# Designing a minibinder for a methyltransferase

The target is methylated-DNA--protein-cysteine methyltransferase from Thermoflavifilum sp.

Target sequence: MHRLFHQYYQSPIGWLHIQSTDEAIVAIEFCESVTEDEVPHALTQEACIQLQAYFASKRHRFELPIQLRGTTFQQQVWRQLMQIPYGATISYLTLAKLMGNTKSIRAVAHANARNPLAIIVPCHRVIGEDGSLVGYAAGIWRKQWLLEHESSAHQLTLHFS

Starting binder sequence: MKVTIEEAAEVVRKVVKEYMKENPELEYKVALLNPDENYVNVIFEDDGLPKFLRVDINPFDLKKVHVTEGGGGSWDLELD

The two are predicted to dock like this:
């Protein structure tokens, strides 16, 4: 029996609805309001703690068990997204190339928009070749906010000699 | 405890040099240290495609690092 646990986290950019099984986080979605009674679990509580630390700029990488639910192609796109580190971005064209088919840009963008785990699967880190944000399922203003939030990383100067 | 920017730069410089010897096709692009963190994200390119590496630094022994490849394995490395 797969019982779903539910918890809400109020972020600076809106409510996040967090869902888990007893083994993994399965959804994190921006929502307009709290619509369901909470049924917390240790995993949803830990996700809230890590999100709070992320928004406070105290955490830059998530350490949560997750389960990606989607088609094989969607899961492959989302796993590529998870390799993009905090403070970095790639283009939709680059993501399509990483998937092995530059003709797949539209399909890649569609999979990106269907991301089930907001922030943790960093679809907001994919932008246009010209630096434009292009789109975001939860609204471009949230994507802009997240990218500005993540711009705090220090670029190291490596002196090779 | 956290590493300084200068300590992180020196550790990562050594890791990048060694990694590029083992991976001569890669071009180093940037290394990013987040505030209050003891790990660095390194970005390389291979023929225009990004390759990501995470270097976890032991702040109590700067010779000991843990290296993780994006989409790949991880290993411990002791620097000279």
């Amino acid at each position: 029996m797969h019982r779903l646990f539910h918890q809400y986290y109020q972020s600076p950019i809106g409510w996040l609805h967090i869902q888990s099984t007893d083994e993994a986080i399965v959804a994190i979605e921006f929502c307009e309001s709290v619509t369901e009674d909470e049924v917390p679990h240790a995993l949803t509580q830990e996700a809230c703690i890590q999100l709070q630390a992320y928004f406070a700029s105290k955490r830059h990488r998530f350490e949560l068990p997750i389960q990606l639910r989607g088609t094989t192609f969607q899961q492959q796109v989302w796993r590529q997204l998870m390799q993009i580190p905090y403070g970095a971005t790639i283009s939709y064209l680059t993501l399509a190339k990483l998937m092995g088919n530059t003709k797949s840009i539209r399909a890649v963008a569609h999979a990106n928009a269907r991301n089930p785990l907001a922030i943790i699967v960093p679809c907001h880190r994919v932008i246009g070749e010209d630096g434009s944000l292009v789109g975001y399922a939860a609204g471009i203003w949230r994507k802009q906010w997240l990218l500005e939030h993540e711009s705090s990383a220090h670029q190291l100067t490596l002196h090779f000699s | 405890m956290k590493v300084t920017i200068e300590e992180a730069a020196e550790v990562v410089r050594k890791v990048v040099k060694e990694y590029m010897k083992e991976n001569p096709e890669l071009e180093y692009k940037v290394a990013l240290l987040n505030p209050d963190e003891n790990y660095v994200n390194v970005i390389f390119e291979d023929d225009g495609l990004p390759k990501f590496l995470r270097v976890d630094i032991n702040p109590f022994d700067l010779k000991k690092v843990h290296v993780t490849e994006g989409g790949g394995g991880s290993w411990d490395l002791e620097l000279d």

All structures and binding changes here are computer predictions, not laboratory measurements.

## Design 1

How do the binder substitutions N34S + D36R + Y39E + P50M affect binding compared with the starting design, our first template?

Prediction: Binding is much weaker. In a binder loop, R36 replaces a salt bridge to the target's K58 with a meeting of positive charges. On the strands, S34 hydrogen-bonds to target H60 but leaves Y86, and M50 trades target L98 for I90. A new salt bridge from E39 to target R61 apparently cannot compensate. The template stays.

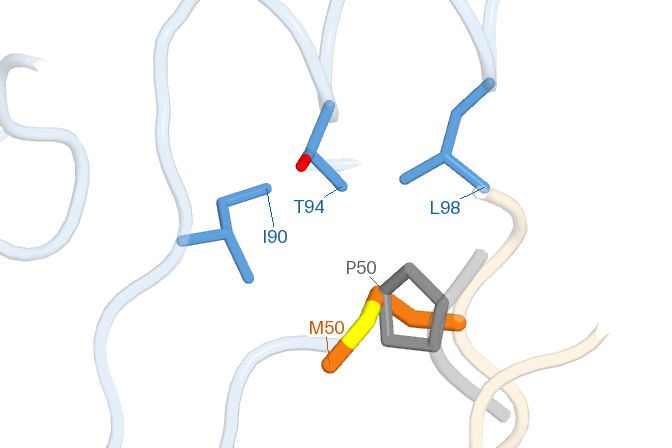
P50M near target I90, T94 and L98, with the old side chain gray, the new one orange and target residues blue. Dashes in these pictures mark polar contacts in a single prediction; some don't hold up in repeat predictions, and the text doesn't count them.

## Design 2

Is the I5L + V40A + I43V + G70M variant a weaker or stronger partner for the target?

Prediction: Far weaker, it appears. L5 in the helix still meets target H154, and M70 in a loop reaches Q83. However, shortening V40 on strand 2 removes its contact with target L156, while V43 loses a marginal touch. Poorer hydrophobic packing may be responsible, though no substitution is isolated.

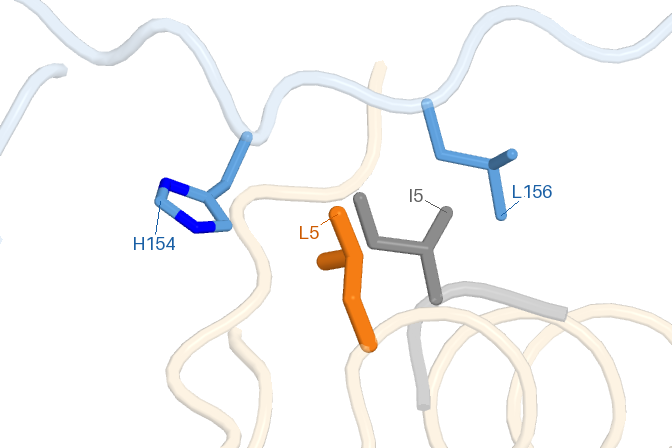
I5L beside target H154 and L156.

## Design 3

What is the binding outcome of L49K?

Prediction: Severely impaired binding. On strand 3, L49 lies against the target's K97 and L98, whereas the lysine variant cannot be placed reliably. Leucine probably suits the greasy surface of L98 and the hydrocarbon stem of K97, where a charged group is unwelcome.

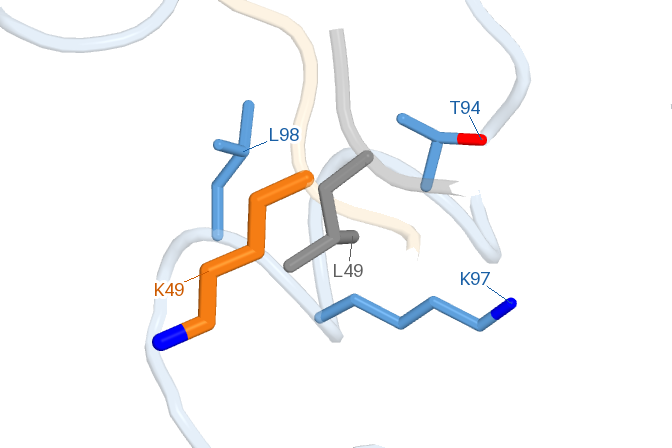
L49K with target T94, K97 and L98.

## Design 4

Would the Y28L + L33A + P50L + F52H variant outcompete the template for the target?

Prediction: No, it would plausibly lose badly. In the template, Y28 and L33 on strand 1 cover the target's tail around L156, L158 and F160. P50 on strand 3 meets target T94 and L98, and F52 covers Q83 to P85. Both patches change at once and the modelled arrangement becomes uncertain, so blame cannot be assigned.

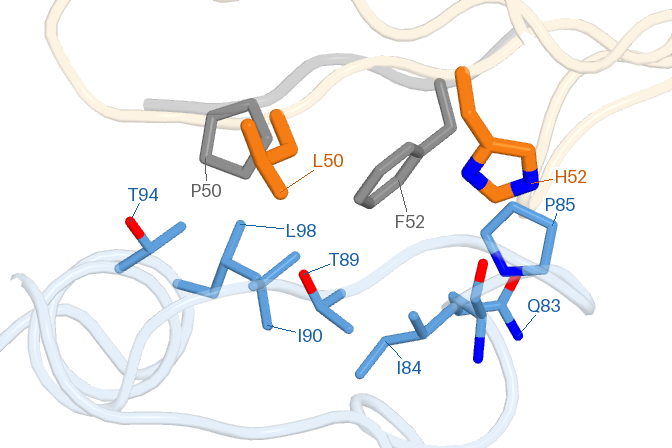
P50L + F52H among target Q83, I84, P85, T94 and L98.

## Design 5

How does the P35T variant bind compared with the template?

Prediction: Much more weakly. This loop position loses its contact with target H154. Nearby, binder N34 leaves target Y86, and binder E37 lets go of H60. Proline restricts the backbone, so it may hold the loop in a shape that positions its neighbours.

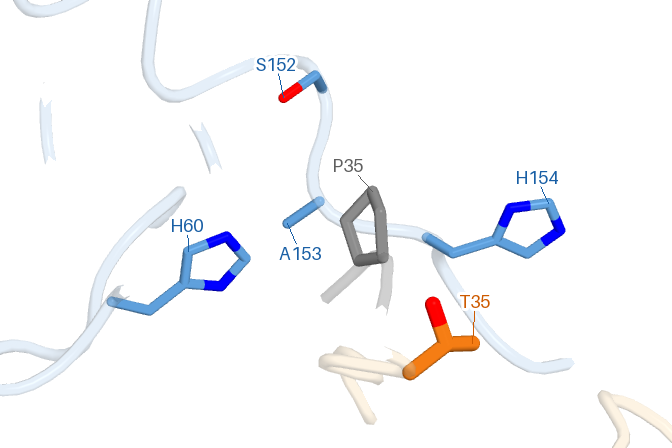
P35T near target H60, S152, A153 and H154.

## Design 6

Is the K17E variant a weaker or stronger partner?

Prediction: Stronger, it appears. K17 in the helix has no lasting target contact. Glutamate rests against target F160 and hydrogen-bonds to S161, including its backbone, which plausibly secures the end of the tail. This design becomes the template.

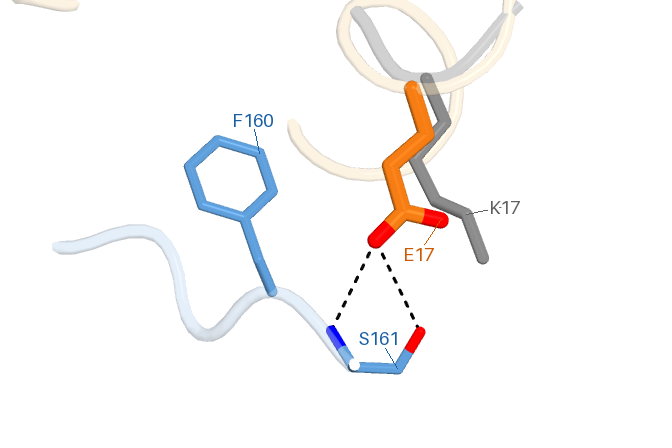
K17E beside target F160 and S161.

## Design 7

What is the binding outcome of V30Y + E37Y + L49E + R54Q?

Prediction: Greatly impaired binding. In the template, V30 meets target Q155, E37 hydrogen-bonds to H60, and R54 sits by the like-charged R61. The variant has no dependable modelled position to compare. L49E is a suspect, since it again puts a charge where leucine covers target L98, but it does not act alone.

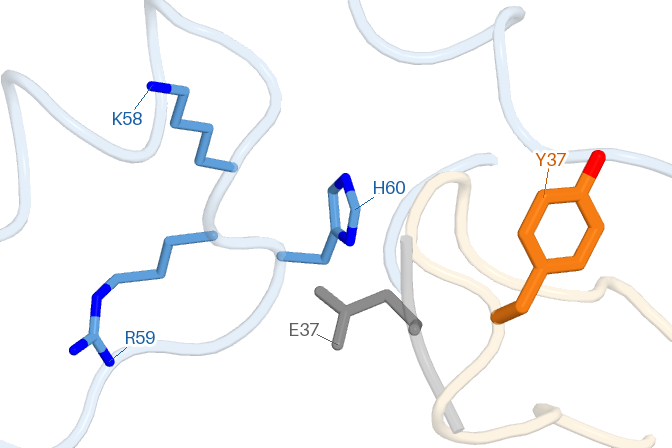
E37Y near target K58, R59 and H60.

## Design 8

Would the V30K + N34F + N41S + G70A variant outcompete the template?

Prediction: Yes, plausibly it would. On strand 1, F34 keeps target H60 and Y86 and adds A153, a pocket that seems suited to a larger nonpolar group. K30 and S41 retain target Q155 and P85 respectively, while A70 settles against Q83. Neighbouring binder residues gain contacts too. Credit belongs to the set, which becomes the template.

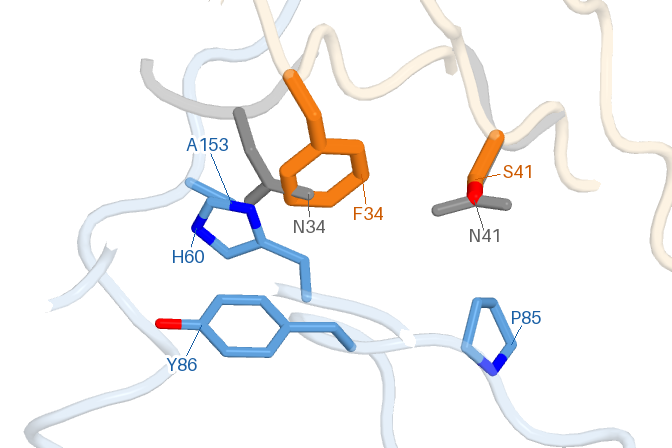
N34F + N41S with target H60, P85, Y86 and A153.

## Design 9

How does the E18L + L33F + F52Y + G73P variant bind compared with the template?

Prediction: More tightly. F33 keeps the backbone hydrogen bond to target H154 and the contact with L156, while Y52 covers Q83, I84 and P85 as phenylalanine did. L18 in the helix and P73 on strand 5 make no consistent target contact. The contacts do not explain the gain. All four substitutions enter the template.

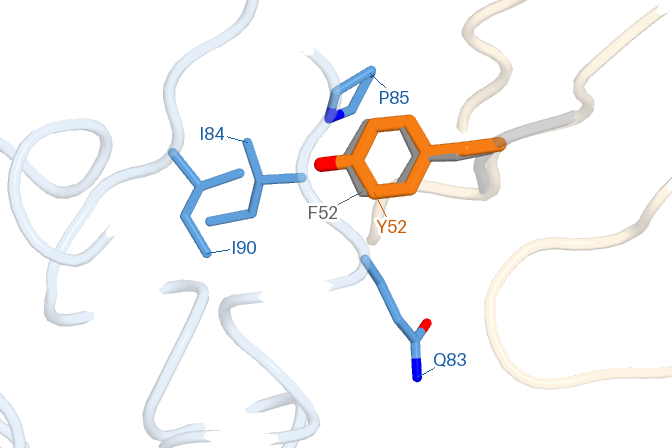
F52Y against target Q83, I84, P85 and I90.

## Design 10

Is the A8D + R13Y + E37Y + G71Y variant a weaker or stronger partner?

Prediction: Much weaker, it appears. In the helix, D8 puts a charge near target L156, and Y13 loses H159. In the loops, Y37 exchanges hydrogen bonds to target H60 for one to the S57 backbone, while Y71 bonds to the R79 backbone. These additions seemingly fail to offset the disruption.

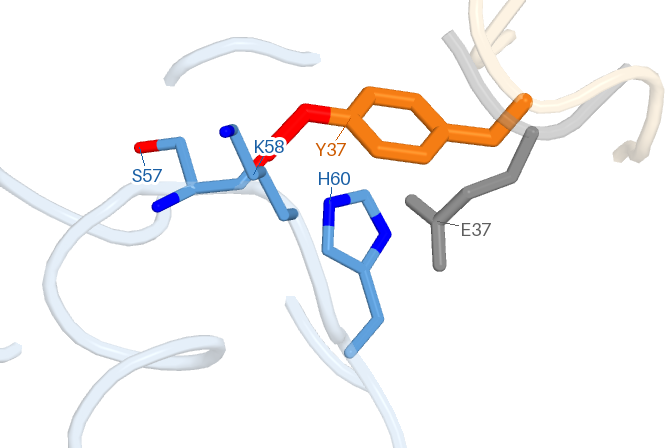
E37Y with target S57, K58 and H60, the old binder overlaid on the new pose.

## Design 11

What is the binding outcome of E17L + Y39N + Y52F + G71F?

Prediction: Impaired binding. L17 still meets target F160, F52 preserves the contacts of tyrosine, and F71 spreads over R79, Q80 and Q83. On strand 2, the shorter N39 only grazes target R61. That loss may matter, as may the polar groups removed at 17 and 52, but the cause is unresolved.

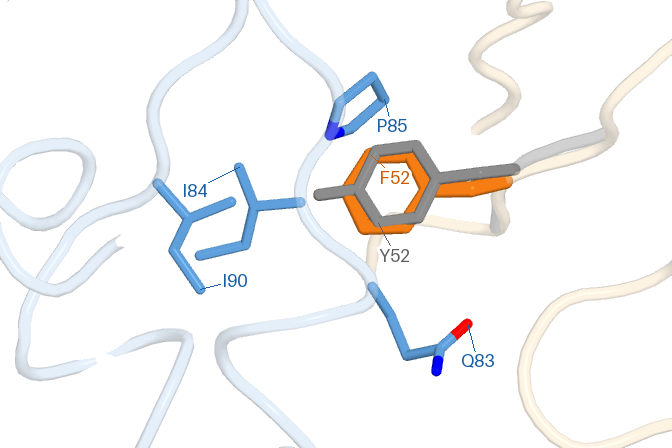
Y52F against target Q83, I84, P85 and I90.

## Design 12

Would the K30Q + F34Y + E37Y + R54T variant outcompete the template?

Prediction: No, it would plausibly lose by a wide margin. T54 replaces a like-charge pairing with a hydrogen bond to target R61, which looks attractive. Yet Q30 nearly releases target Q155, Y34 leaves H60, and Y37 hydrogen-bonds to Y86 instead of H60. Two neighbouring tyrosines may distort the fit.

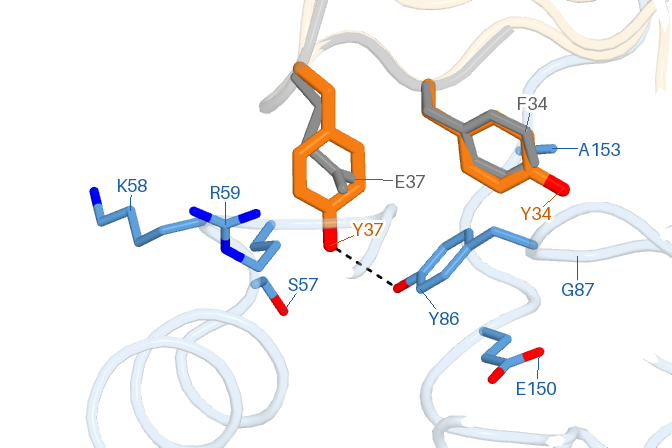
E37Y + F34Y near target S57, K58, R59, Y86 and A153, the old binder overlaid on the new pose.

## Design 13

How does the I5E + F33M + F34M + E37S variant bind compared with the template?

Prediction: About equally well. The methionines preserve both phenylalanines' contacts, suggesting that nonpolar bulk matters more than a ring. S37 gives up the hydrogen bonds to target H60, but the backbone of binder P35 picks one up, and E5 bonds to target H154. The template stays.

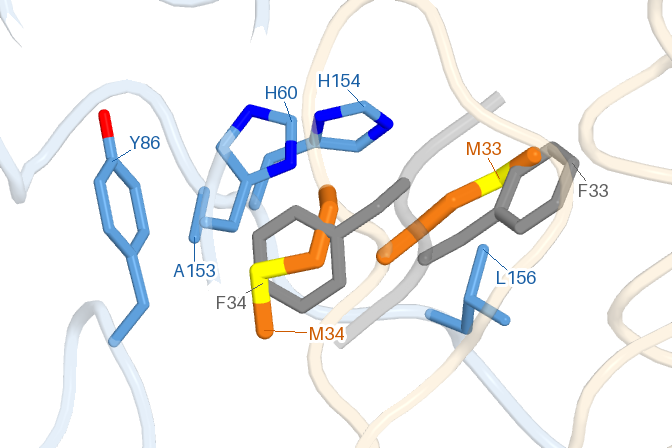
F34M + F33M with target H60, Y86, A153, H154 and L156.

## Design 14

Is the A8E variant a weaker or stronger partner?

Prediction: Weaker, it appears. Alanine in the helix only brushes target L156, whereas glutamate presses against it, and binder A31 loses its packing there. An acidic group probably suits this hydrophobic spot poorly, consistent with A8D in design 10.

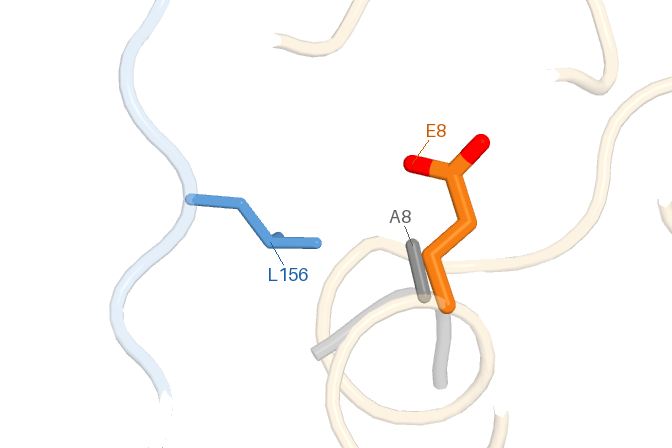
A8E beside target L156.

## Design 15

What is the binding outcome of E17P + Y28H + A31G + F33W?

Prediction: Impaired binding. Strand 1 keeps its backbone hydrogen bonds, and W33 adds side-chain contact with target H154. However, H28 loses target L158 and G31 no longer packs against L156. P17 still touches target F160 but may strain the helix. Thinner coverage of the tail is a plausible cause.

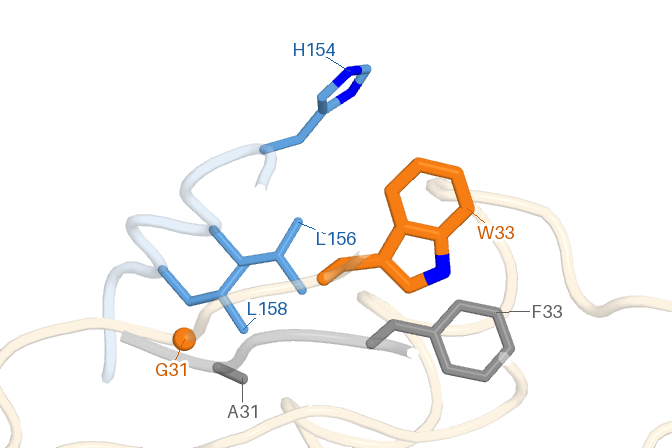
A31G + F33W along target H154, L156 and L158.

## What the target wants

Design 9 is the best overall, with a confidently modelled interface and much stronger predicted binding than the start. It carries K17E + E18L + V30K + L33F + N34F + N41S + F52Y + G70A + G73P.

Final binder sequence: MKVTIEEAAEVVRKVVELYMKENPELEYKKALFFPDENYVSVIFEDDGLPKYLRVDINPFDLKKVHVTEAGGPSWDLELD

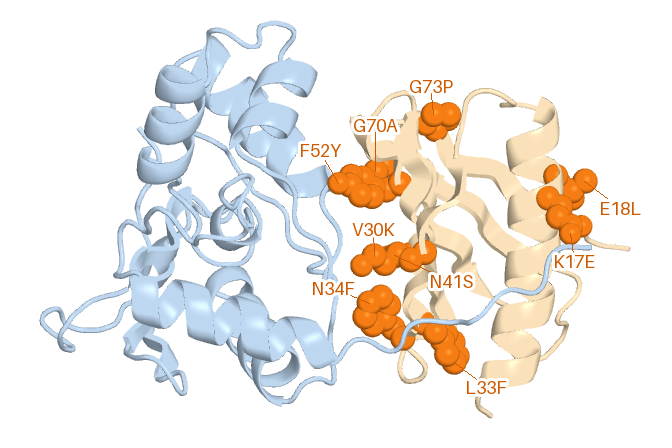
The final complex, with the target pale blue, the binder pale orange and side chains changed from the start shown as orange spheres.

The predictions favor a binder that pairs with the target's tail through backbone hydrogen bonds at positions 31 and 33, and surrounds target L156, L158 and F160 with V12, V16, Y28, A31, F33 and V40. Glutamate is preferred to lysine at 17, near the tail's end.

They also favor a large nonpolar side chain at 34, against target H60, Y86 and A153, followed by proline at 35. On strand 3, L49 and P50 cover target L98, and an aromatic ring at 52 lies over Q83 to P85. Binder D36 and E37 offer polar partners to target K58 and H60, although E37 seems replaceable in some settings.

The clearest things to avoid are lysine at 49, threonine at 35 and glutamate at 8, each predicted to weaken binding by itself. Tyrosine at 37 and smaller side chains around the tail also look unfavorable, though that evidence comes only from combined substitutions.